# Designing a minibinder against PhoP

The target is the two-component system alkaline phosphatase synthesis response regulator PhoP from Mucilaginibacter.

Target sequence: MKTALIIEDDKDTLDILGYIVNDIGLKNVNSRTILTTHEIYELSPHIILLDHFLNMKLGDNLCLKIKSDPAIKHIPVIMLSTHLNIEVIAKKSLADTYLAKPFDIGDLTGLINTFII

Starting binder: QKVYVAKNVKVEVDGDKAKAKVTVKVDDDEEVELDVEFPVNKAGFVEVKGKDKDGKERTFRIQPWRYKDGYILFFVLEPN

Structure prediction before any mutation:
């Protein structure tokens, strides 16, 4: 069973995202706080859902750290945010893709499936 | 905290608001019918009031999430 790491500080959103990834057959690992690259390496998730809300700079900073680490840069990262500039932020952070909130659940699950097959 | 899901919810859209009548399972033997109203295309939760079988007012937190041409409503309930 493949694992999705979900990083989101809002507990309601985090639990809902966990439900969504479980519904498509992934095991969720939920975190309300930023993880270090070492912690991500130890978890070795197959995909990361990273909510940009984590004080905006912290979310994009983490994504860039992941993509700069040879041990974990292969892990797909989808950034999620209500921020107007999420497309620019995701590109600067080297995220694999992004979804602007509010998004369609089918769009999220479709993206996840393109990365974990 | 528990997440309950209302699927196939018939939603009436009026401008920037949506309305729906949903049934929420609050216990093995209890369901509560709620009239919900939420802003379209906005992230976040909405609080909705209803009454349980004992007539006690309860507040529910819901998050409407878009799914295809409709919505799935996620109800977030705290443990007892």

All structures and binding outcomes here are computed, not measured.

## Positions 65 and 74 and their surroundings

Problem: The starting binder is the first parent. Its Trp65 lies against target Thr13, Ile16, Leu17, Ile20, Phe103 and Ile105, its Tyr67 meets Ile105 and Gly106, and its Asn41 has no steady partner. What does Asn41Lys/Trp65Ile/Tyr67Thr do?

Solution: The result is a large predicted loss, and the parent stays. The variant cannot be placed reliably on the target. Removing two aromatic side chains probably strips away nonpolar contact, though no single substitution can be blamed.

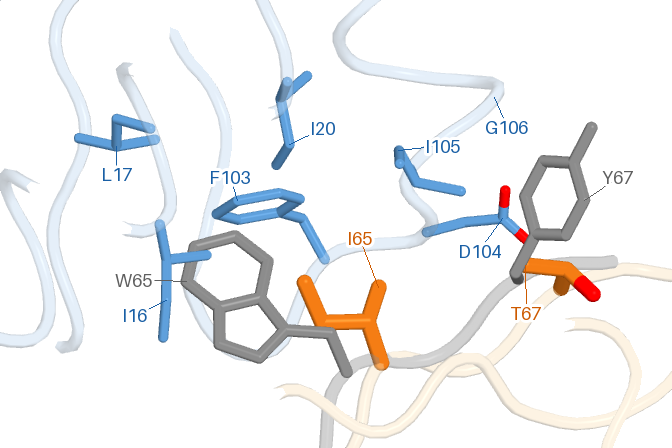
Trp65Ile/Tyr67Thr near target Ile16, Ile20, Phe103 and Ile105, with old side chains gray, new ones orange and target residues blue. In every panel, a dashed line is a polar contact in that particular model; the text counts only contacts that most of the models share.

Problem: Binder Gln1, in a loop, touches target Lys11 and hydrogen-bonds to Asp12 and Asp15. How does Gln1Asp/Trp65Ile fare?

Solution: This variant is predicted to bind far more weakly, and its position on the target is uncertain. Besides losing the tryptophan, it may suffer from bringing a negative charge toward two target aspartates.

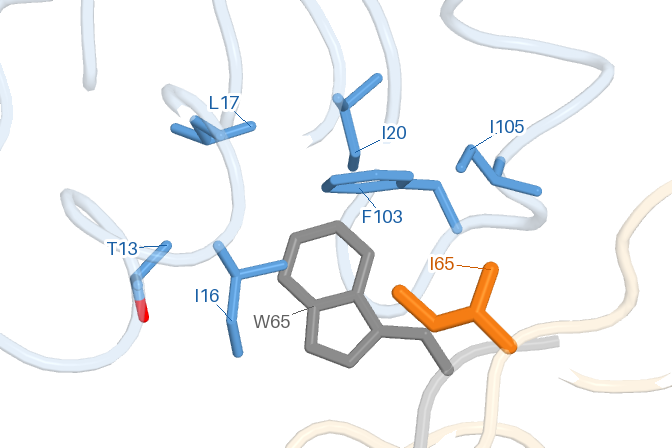
Trp65Ile beside target Ile16, Leu17, Ile20 and Phe103.

Problem: Binder Phe74, on a strand, rests against target Ile16, Tyr19, Ile20 and Ile105. What follows from Phe74Glu?

Solution: The modelled interface deteriorates sharply, leaving no dependable binding geometry. A carboxylate is costly to bury, and these largely nonpolar neighbours probably offer little to replace the water it would shed.

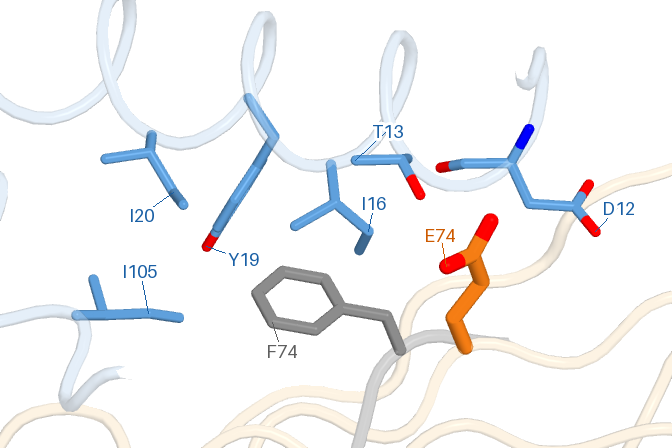
Phe74Glu with target Ile16, Tyr19, Ile20 and Ile105.

Problem: Binder Trp65 reaches from the target helix bearing Ile16 across to Phe103. What does Trp65Ile do alone?

Solution: It is predicted to bind worse, again without a trustworthy placement. Isoleucine is hydrophobic but probably too short to span this patch. The earlier variants containing it fared worse still, suggesting that their other substitutions added to the cost.

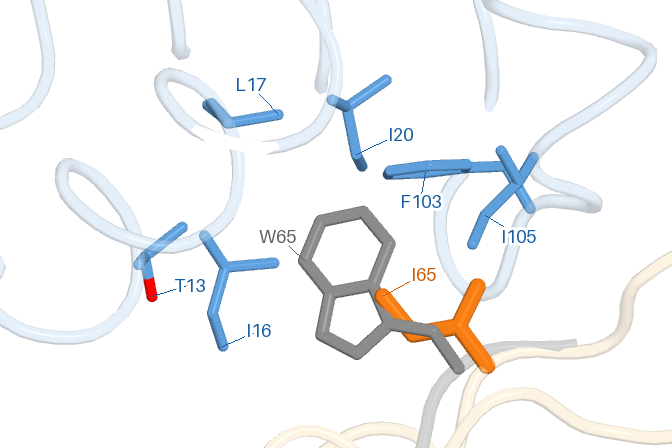
Trp65Ile facing target Thr13, Ile16, Phe103 and Ile105.

## The loops and the neighbouring strands

Problem: Binder Gln1 hydrogen-bonds to target Asp12 and Asp15, while Ala43 and Ile62 make no lasting contact. What is the effect of Gln1Ser/Ala43Trp/Ile62Val?

Solution: A large predicted gain makes this variant the parent. Ser1 keeps hydrogen bonds to both aspartates, and Val62 stays clear of the target. Trp43 reaches target Thr82, Lys101 and Pro102, while binder Phe45 now meets Asp12 and Thr13. The broad indole ring plausibly extends the interface onto the target's loops, but its share is not isolated.

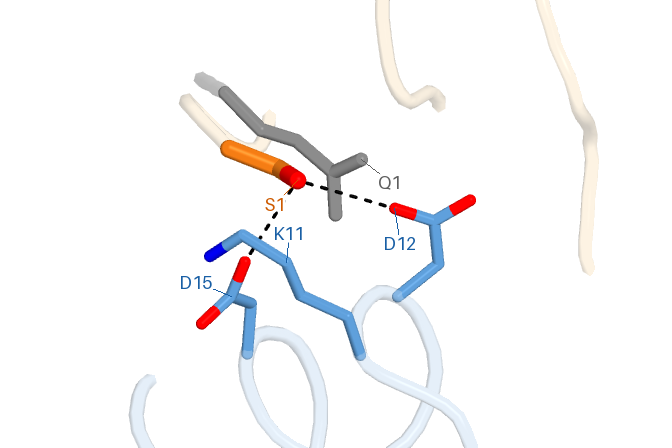
Gln1Ser near target Lys11, Asp12 and Asp15.

Problem: In this parent, Trp65 contacts target Ile16, Leu17, Ile20, Phe103 and Ile105. How does Trp65Phe compare?

Solution: The variant is predicted to bind more tightly and becomes the parent. Phe65 gives up Leu17 but keeps the rest, and binder Trp43 and Tyr67 pick up target Phe103 and Gly106, respectively. A phenyl ring may supply the reach that isoleucine lacks while letting its neighbours settle closer than tryptophan does.

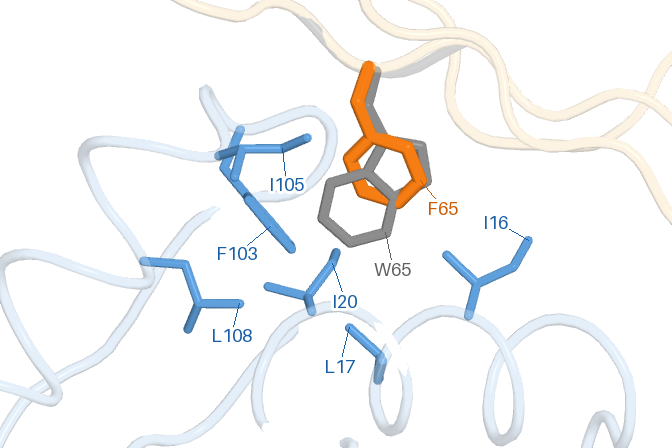
Trp65Phe among target Ile16, Ile20, Phe103 and Ile105.

Problem: Binder Phe74 still covers target Ile16, Tyr19, Ile20 and Ile105. What happens with Phe74Ile?

Solution: The substitution is predicted to destabilize the complex greatly. Of those partners, Ile74 retains only Ile16. Hydrophobicity alone seems insufficient, since a compact, branched side chain cannot cover the same area as a flat ring.

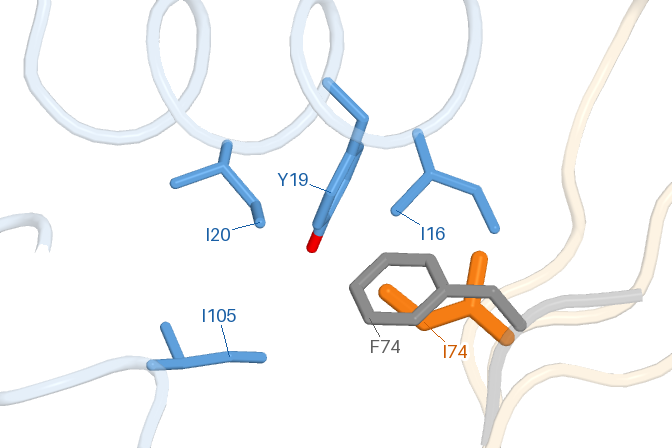
Phe74Ile opposite target Ile16, Tyr19, Ile20 and Ile105.

## The acidic helix face and the Asp104 edge

Problem: Binder Ser1 hydrogen-bonds to target Asp12 and Asp15, and Tyr67 lies over Ile105 and Gly106. What comes of Ser1Glu/Tyr67Lys?

Solution: The variant is predicted to bind much worse. Glu1 only grazes target Lys11 and Asp15, and Lys67 only brushes Ile105. Binder Arg66 gains a salt bridge to Asp104, but Lys68 loses its backbone hydrogen bond there. Charge repulsion at position 1 and the missing ring at 67 could both contribute.

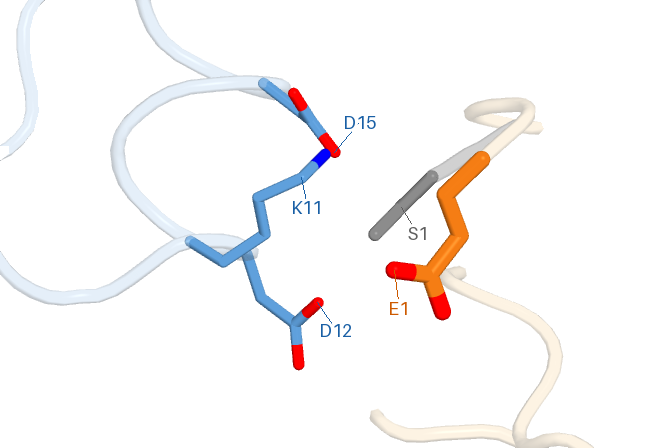
Ser1Glu beside target Lys11, Asp12 and Asp15.

Problem: Binder Val76 touches target Asp12, whereas Asp52 has no steady target contact. What does Asp52Ser/Val76Lys bring?

Solution: The modelled interface improves, and this variant takes over as parent. Lys76 forms salt bridges with target Asp12 and Asp15, despite the like charge of nearby Lys11, while binder Ser1 loses its hydrogen bonds to them. Charge pairing is a likely reason. Ser52 makes no steady contact, but removing a negative charge may also help against this acidic target.

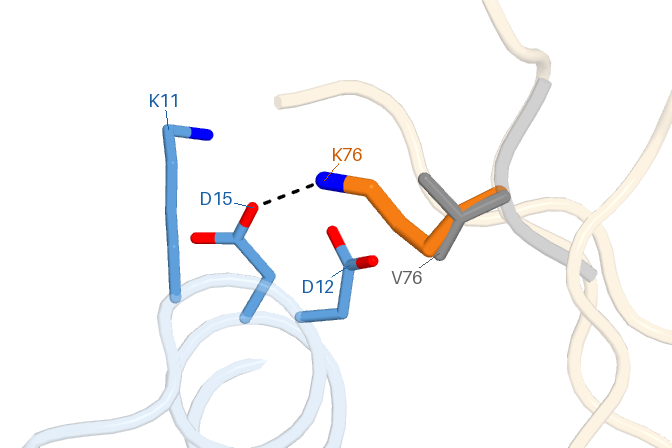
Val76Lys with target Lys11, Asp12 and Asp15.

Problem: Binder Val3 sits against target Asp15, Ile16 and Tyr19, and Phe65 against Ile16, Ile20, Phe103 and Ile105. How does Val3Thr/Phe65Val perform?

Solution: There is a predicted loss. Thr3 just skims Asp15, and Val65 keeps only Phe103 and Ile105, so both draw away from the target helix. This fits a need for an aromatic ring at 65, although the more polar Thr3 may share the cost.

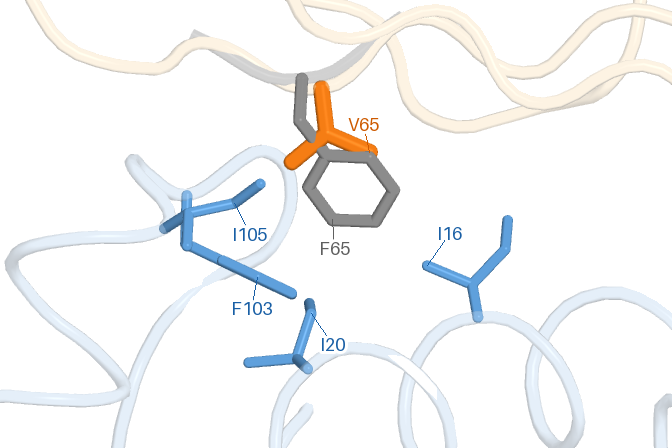
Phe65Val near target Ile16, Ile20, Phe103 and Ile105.

Problem: Binder Gln63 lightly touches target Thr13 and Ile16, and Lys76 pairs with Asp12 and Asp15. What results from Gln63Arg/Lys76Ile?

Solution: This variant is predicted to bind more weakly. Arg63 hydrogen-bonds to Thr13 and leans on Ile16, and binder Ser1 recovers its hydrogen bonds. Ile76 still touches Asp12 but cannot form salt bridges. That probably outweighs the new contacts, though Arg63 is not tested separately.

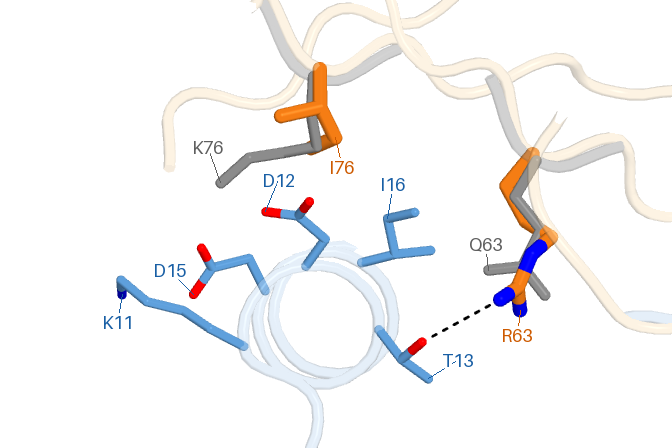
Lys76Ile and Gln63Arg with target Asp12, Thr13, Asp15 and Ile16.

## The face around Ile16 and Tyr19

Problem: Binder Ser1 now only brushes target Lys11 and Asp15, while Phe74 spans Ile16, Tyr19, Ile20 and Ile105. What does Ser1Trp/Phe74Ile do?

Solution: A large predicted loss follows, and no reliable arrangement of the complex emerges. Phe74Ile was already costly alone in an earlier parent, so this says little about tryptophan at position 1.

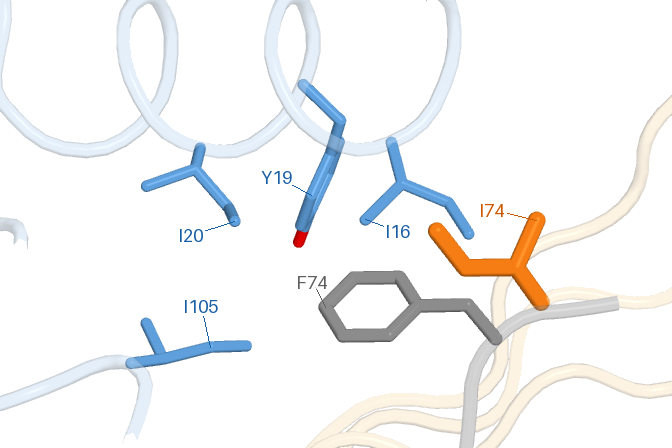
Phe74Ile against target Ile16, Tyr19, Ile20 and Ile105.

Problem: Binder Lys68 makes a backbone hydrogen bond to target Asp104, and Phe74 links the Ile16 helix to Ile105. How does Lys68Met/Phe74Leu fare?

Solution: The modelled interface deteriorates markedly. Met68 makes only glancing contact with Asp104. Leu74 holds Ile16, Tyr19 and Ile20 but misses Ile105. Either change could loosen the grip on that edge of the target.

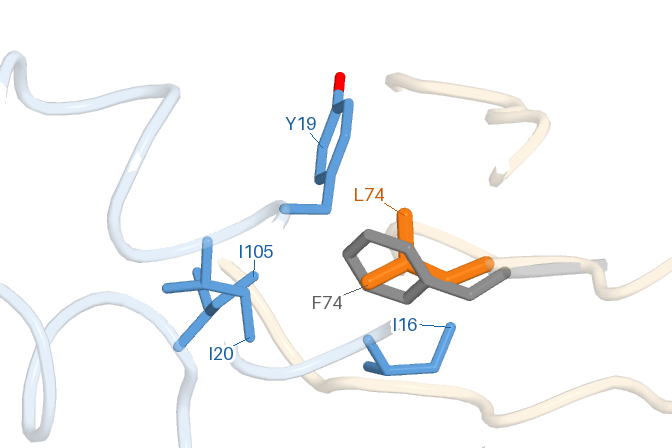
Phe74Leu with target Ile16, Tyr19, Ile20 and Ile105.

Problem: Binder Val5 touches target Tyr19, and Phe45 lies across Asp12, Thr13 and Ile16. What is the outcome of Val5Ile/Phe45Asp?

Solution: The pair is predicted to destabilize the complex severely, and the binder's placement becomes uncertain. Phe45Asp is the likelier cause, since it removes a ring and brings a negative charge toward target Asp12, but the conservative Val5Ile cannot be ruled out.

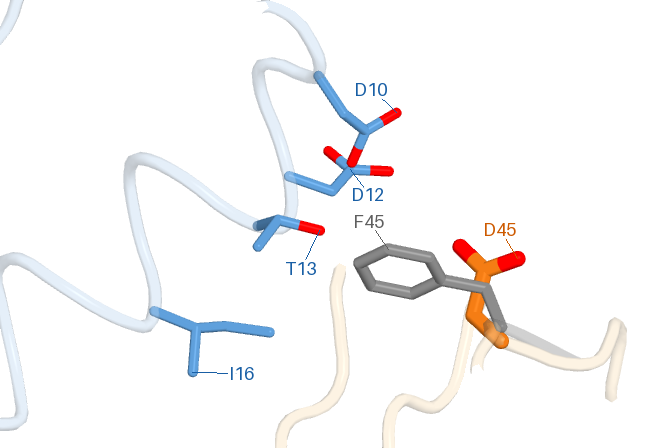
Phe45Asp near target Asp10, Asp12, Thr13 and Ile16.

Problem: With Lys68 left in place, what does Phe74Leu do to the binder's hold on target Ile16, Tyr19, Ile20 and Ile105?

Solution: The variant is predicted to bind far worse. Leu74 again misses Ile105, and binder Lys68 loses its hydrogen bond to Asp104 even though it is unchanged. This substitution alone is therefore enough for a large predicted loss, probably because the phenyl ring bridges both sides of the site.

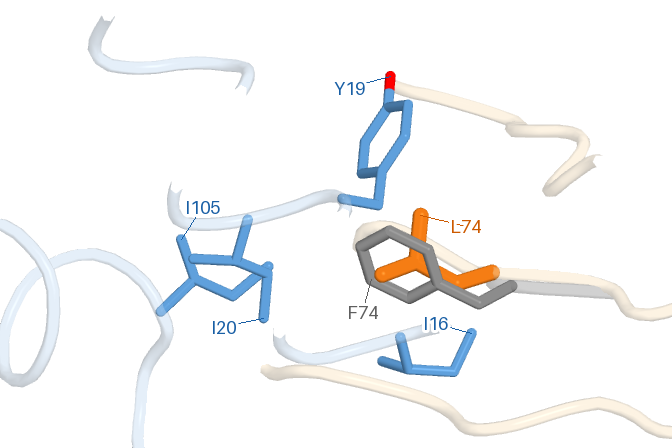
Phe74Leu facing target Ile16, Tyr19, Ile20 and Ile105.

## The segment from Pro102 to Ile105

Problem: Binder Arg66 rests on target Asp104 and shares a backbone hydrogen bond with Ile105. Ile72 also touches Ile105, and Gln63 grazes Thr13 and Ile16. What follows from Gln63Asp/Arg66Ala/Ile72Gln?

Solution: The predicted loss is large. Ala66 keeps the backbone bond but loses Asp104. Asp63 meets Ile16, Gln72 still meets Ile105, and binder Phe65 slips off Ile20. Polar groups against nonpolar surface and a more negative binder may both hurt, but the effects cannot be separated.

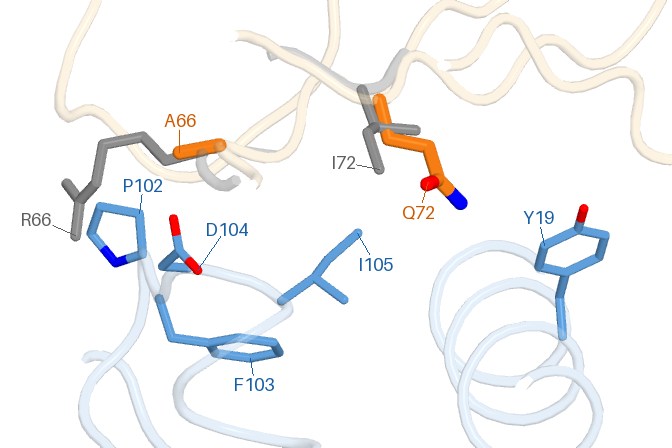
Arg66Ala and Ile72Gln near target Tyr19, Asp104 and Ile105.

Problem: Binder Lys42, in a loop, makes only faint contact with target Pro102. What does Lys42Asp do?

Solution: The variant is predicted to bind more weakly, so the parent stays. Asp42 touches Pro102 just as faintly, and neighbouring Trp43 loses target Thr13. The contacts explain little, but the charge reversal may be unfavorable near an acidic target.

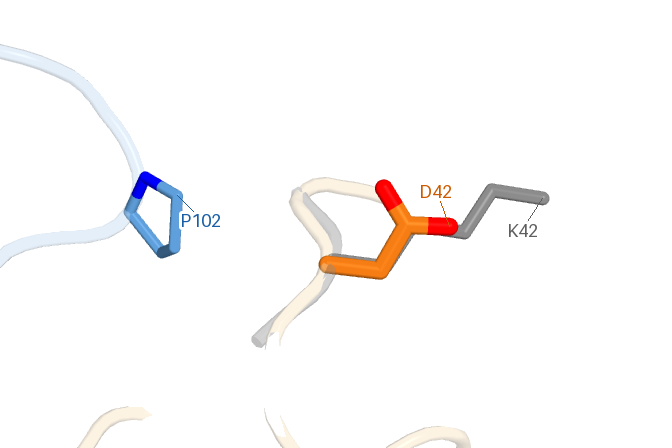
Lys42Asp beside target Pro102.

## What the PhoP surface asks of a binder

The best design carries Gln1Ser/Ala43Trp/Asp52Ser/Ile62Val/Trp65Phe/Val76Lys. It is predicted to bind far better than the starting binder, and its interface is modelled with confidence.

Final binder: SKVYVAKNVKVEVDGDKAKAKVTVKVDDDEEVELDVEFPVNKWGFVEVKGKSKDGKERTFRVQPFRYKDGYILFFKLEPN

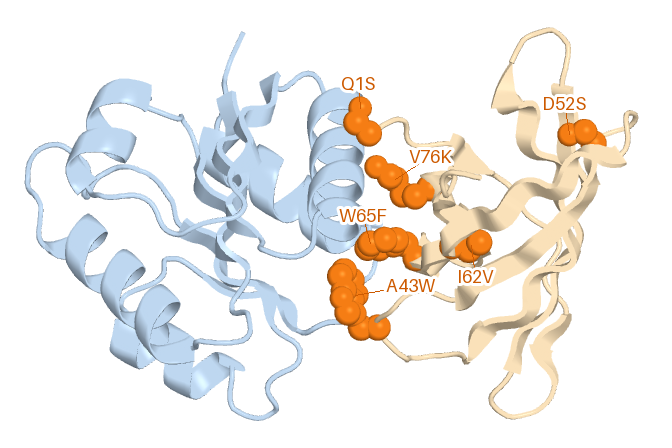
The final complex, with the target pale blue, the binder pale orange and side chains that differ from the start as orange spheres.

The predictions favor aromatic rings over the hydrophobic patch formed by target Ile16, Tyr19, Ile20, Phe103 and Ile105. The clearest evidence is at binder positions 74, where phenylalanine outperforms isoleucine, leucine and glutamate, and 65, where it outperforms tryptophan, which in turn outperforms isoleucine. Binder Trp43, Phe45 and Tyr67 extend the aromatic cover, and Val3, Val5 and Ile72 add nonpolar contact, though these are changed only in combination.

Around that core, the models favor positive side chains facing target aspartates, with binder Lys76 at Asp12 and Asp15 and Arg61 at Asp12. The best design also keeps backbone hydrogen bonds from binder Arg66 to Ile105 and from Lys68 to Asp104. The predictions argue against replacing the core rings with aliphatic or charged side chains, and against adding acidic residues at the interface: every variant that introduces one is predicted to bind worse.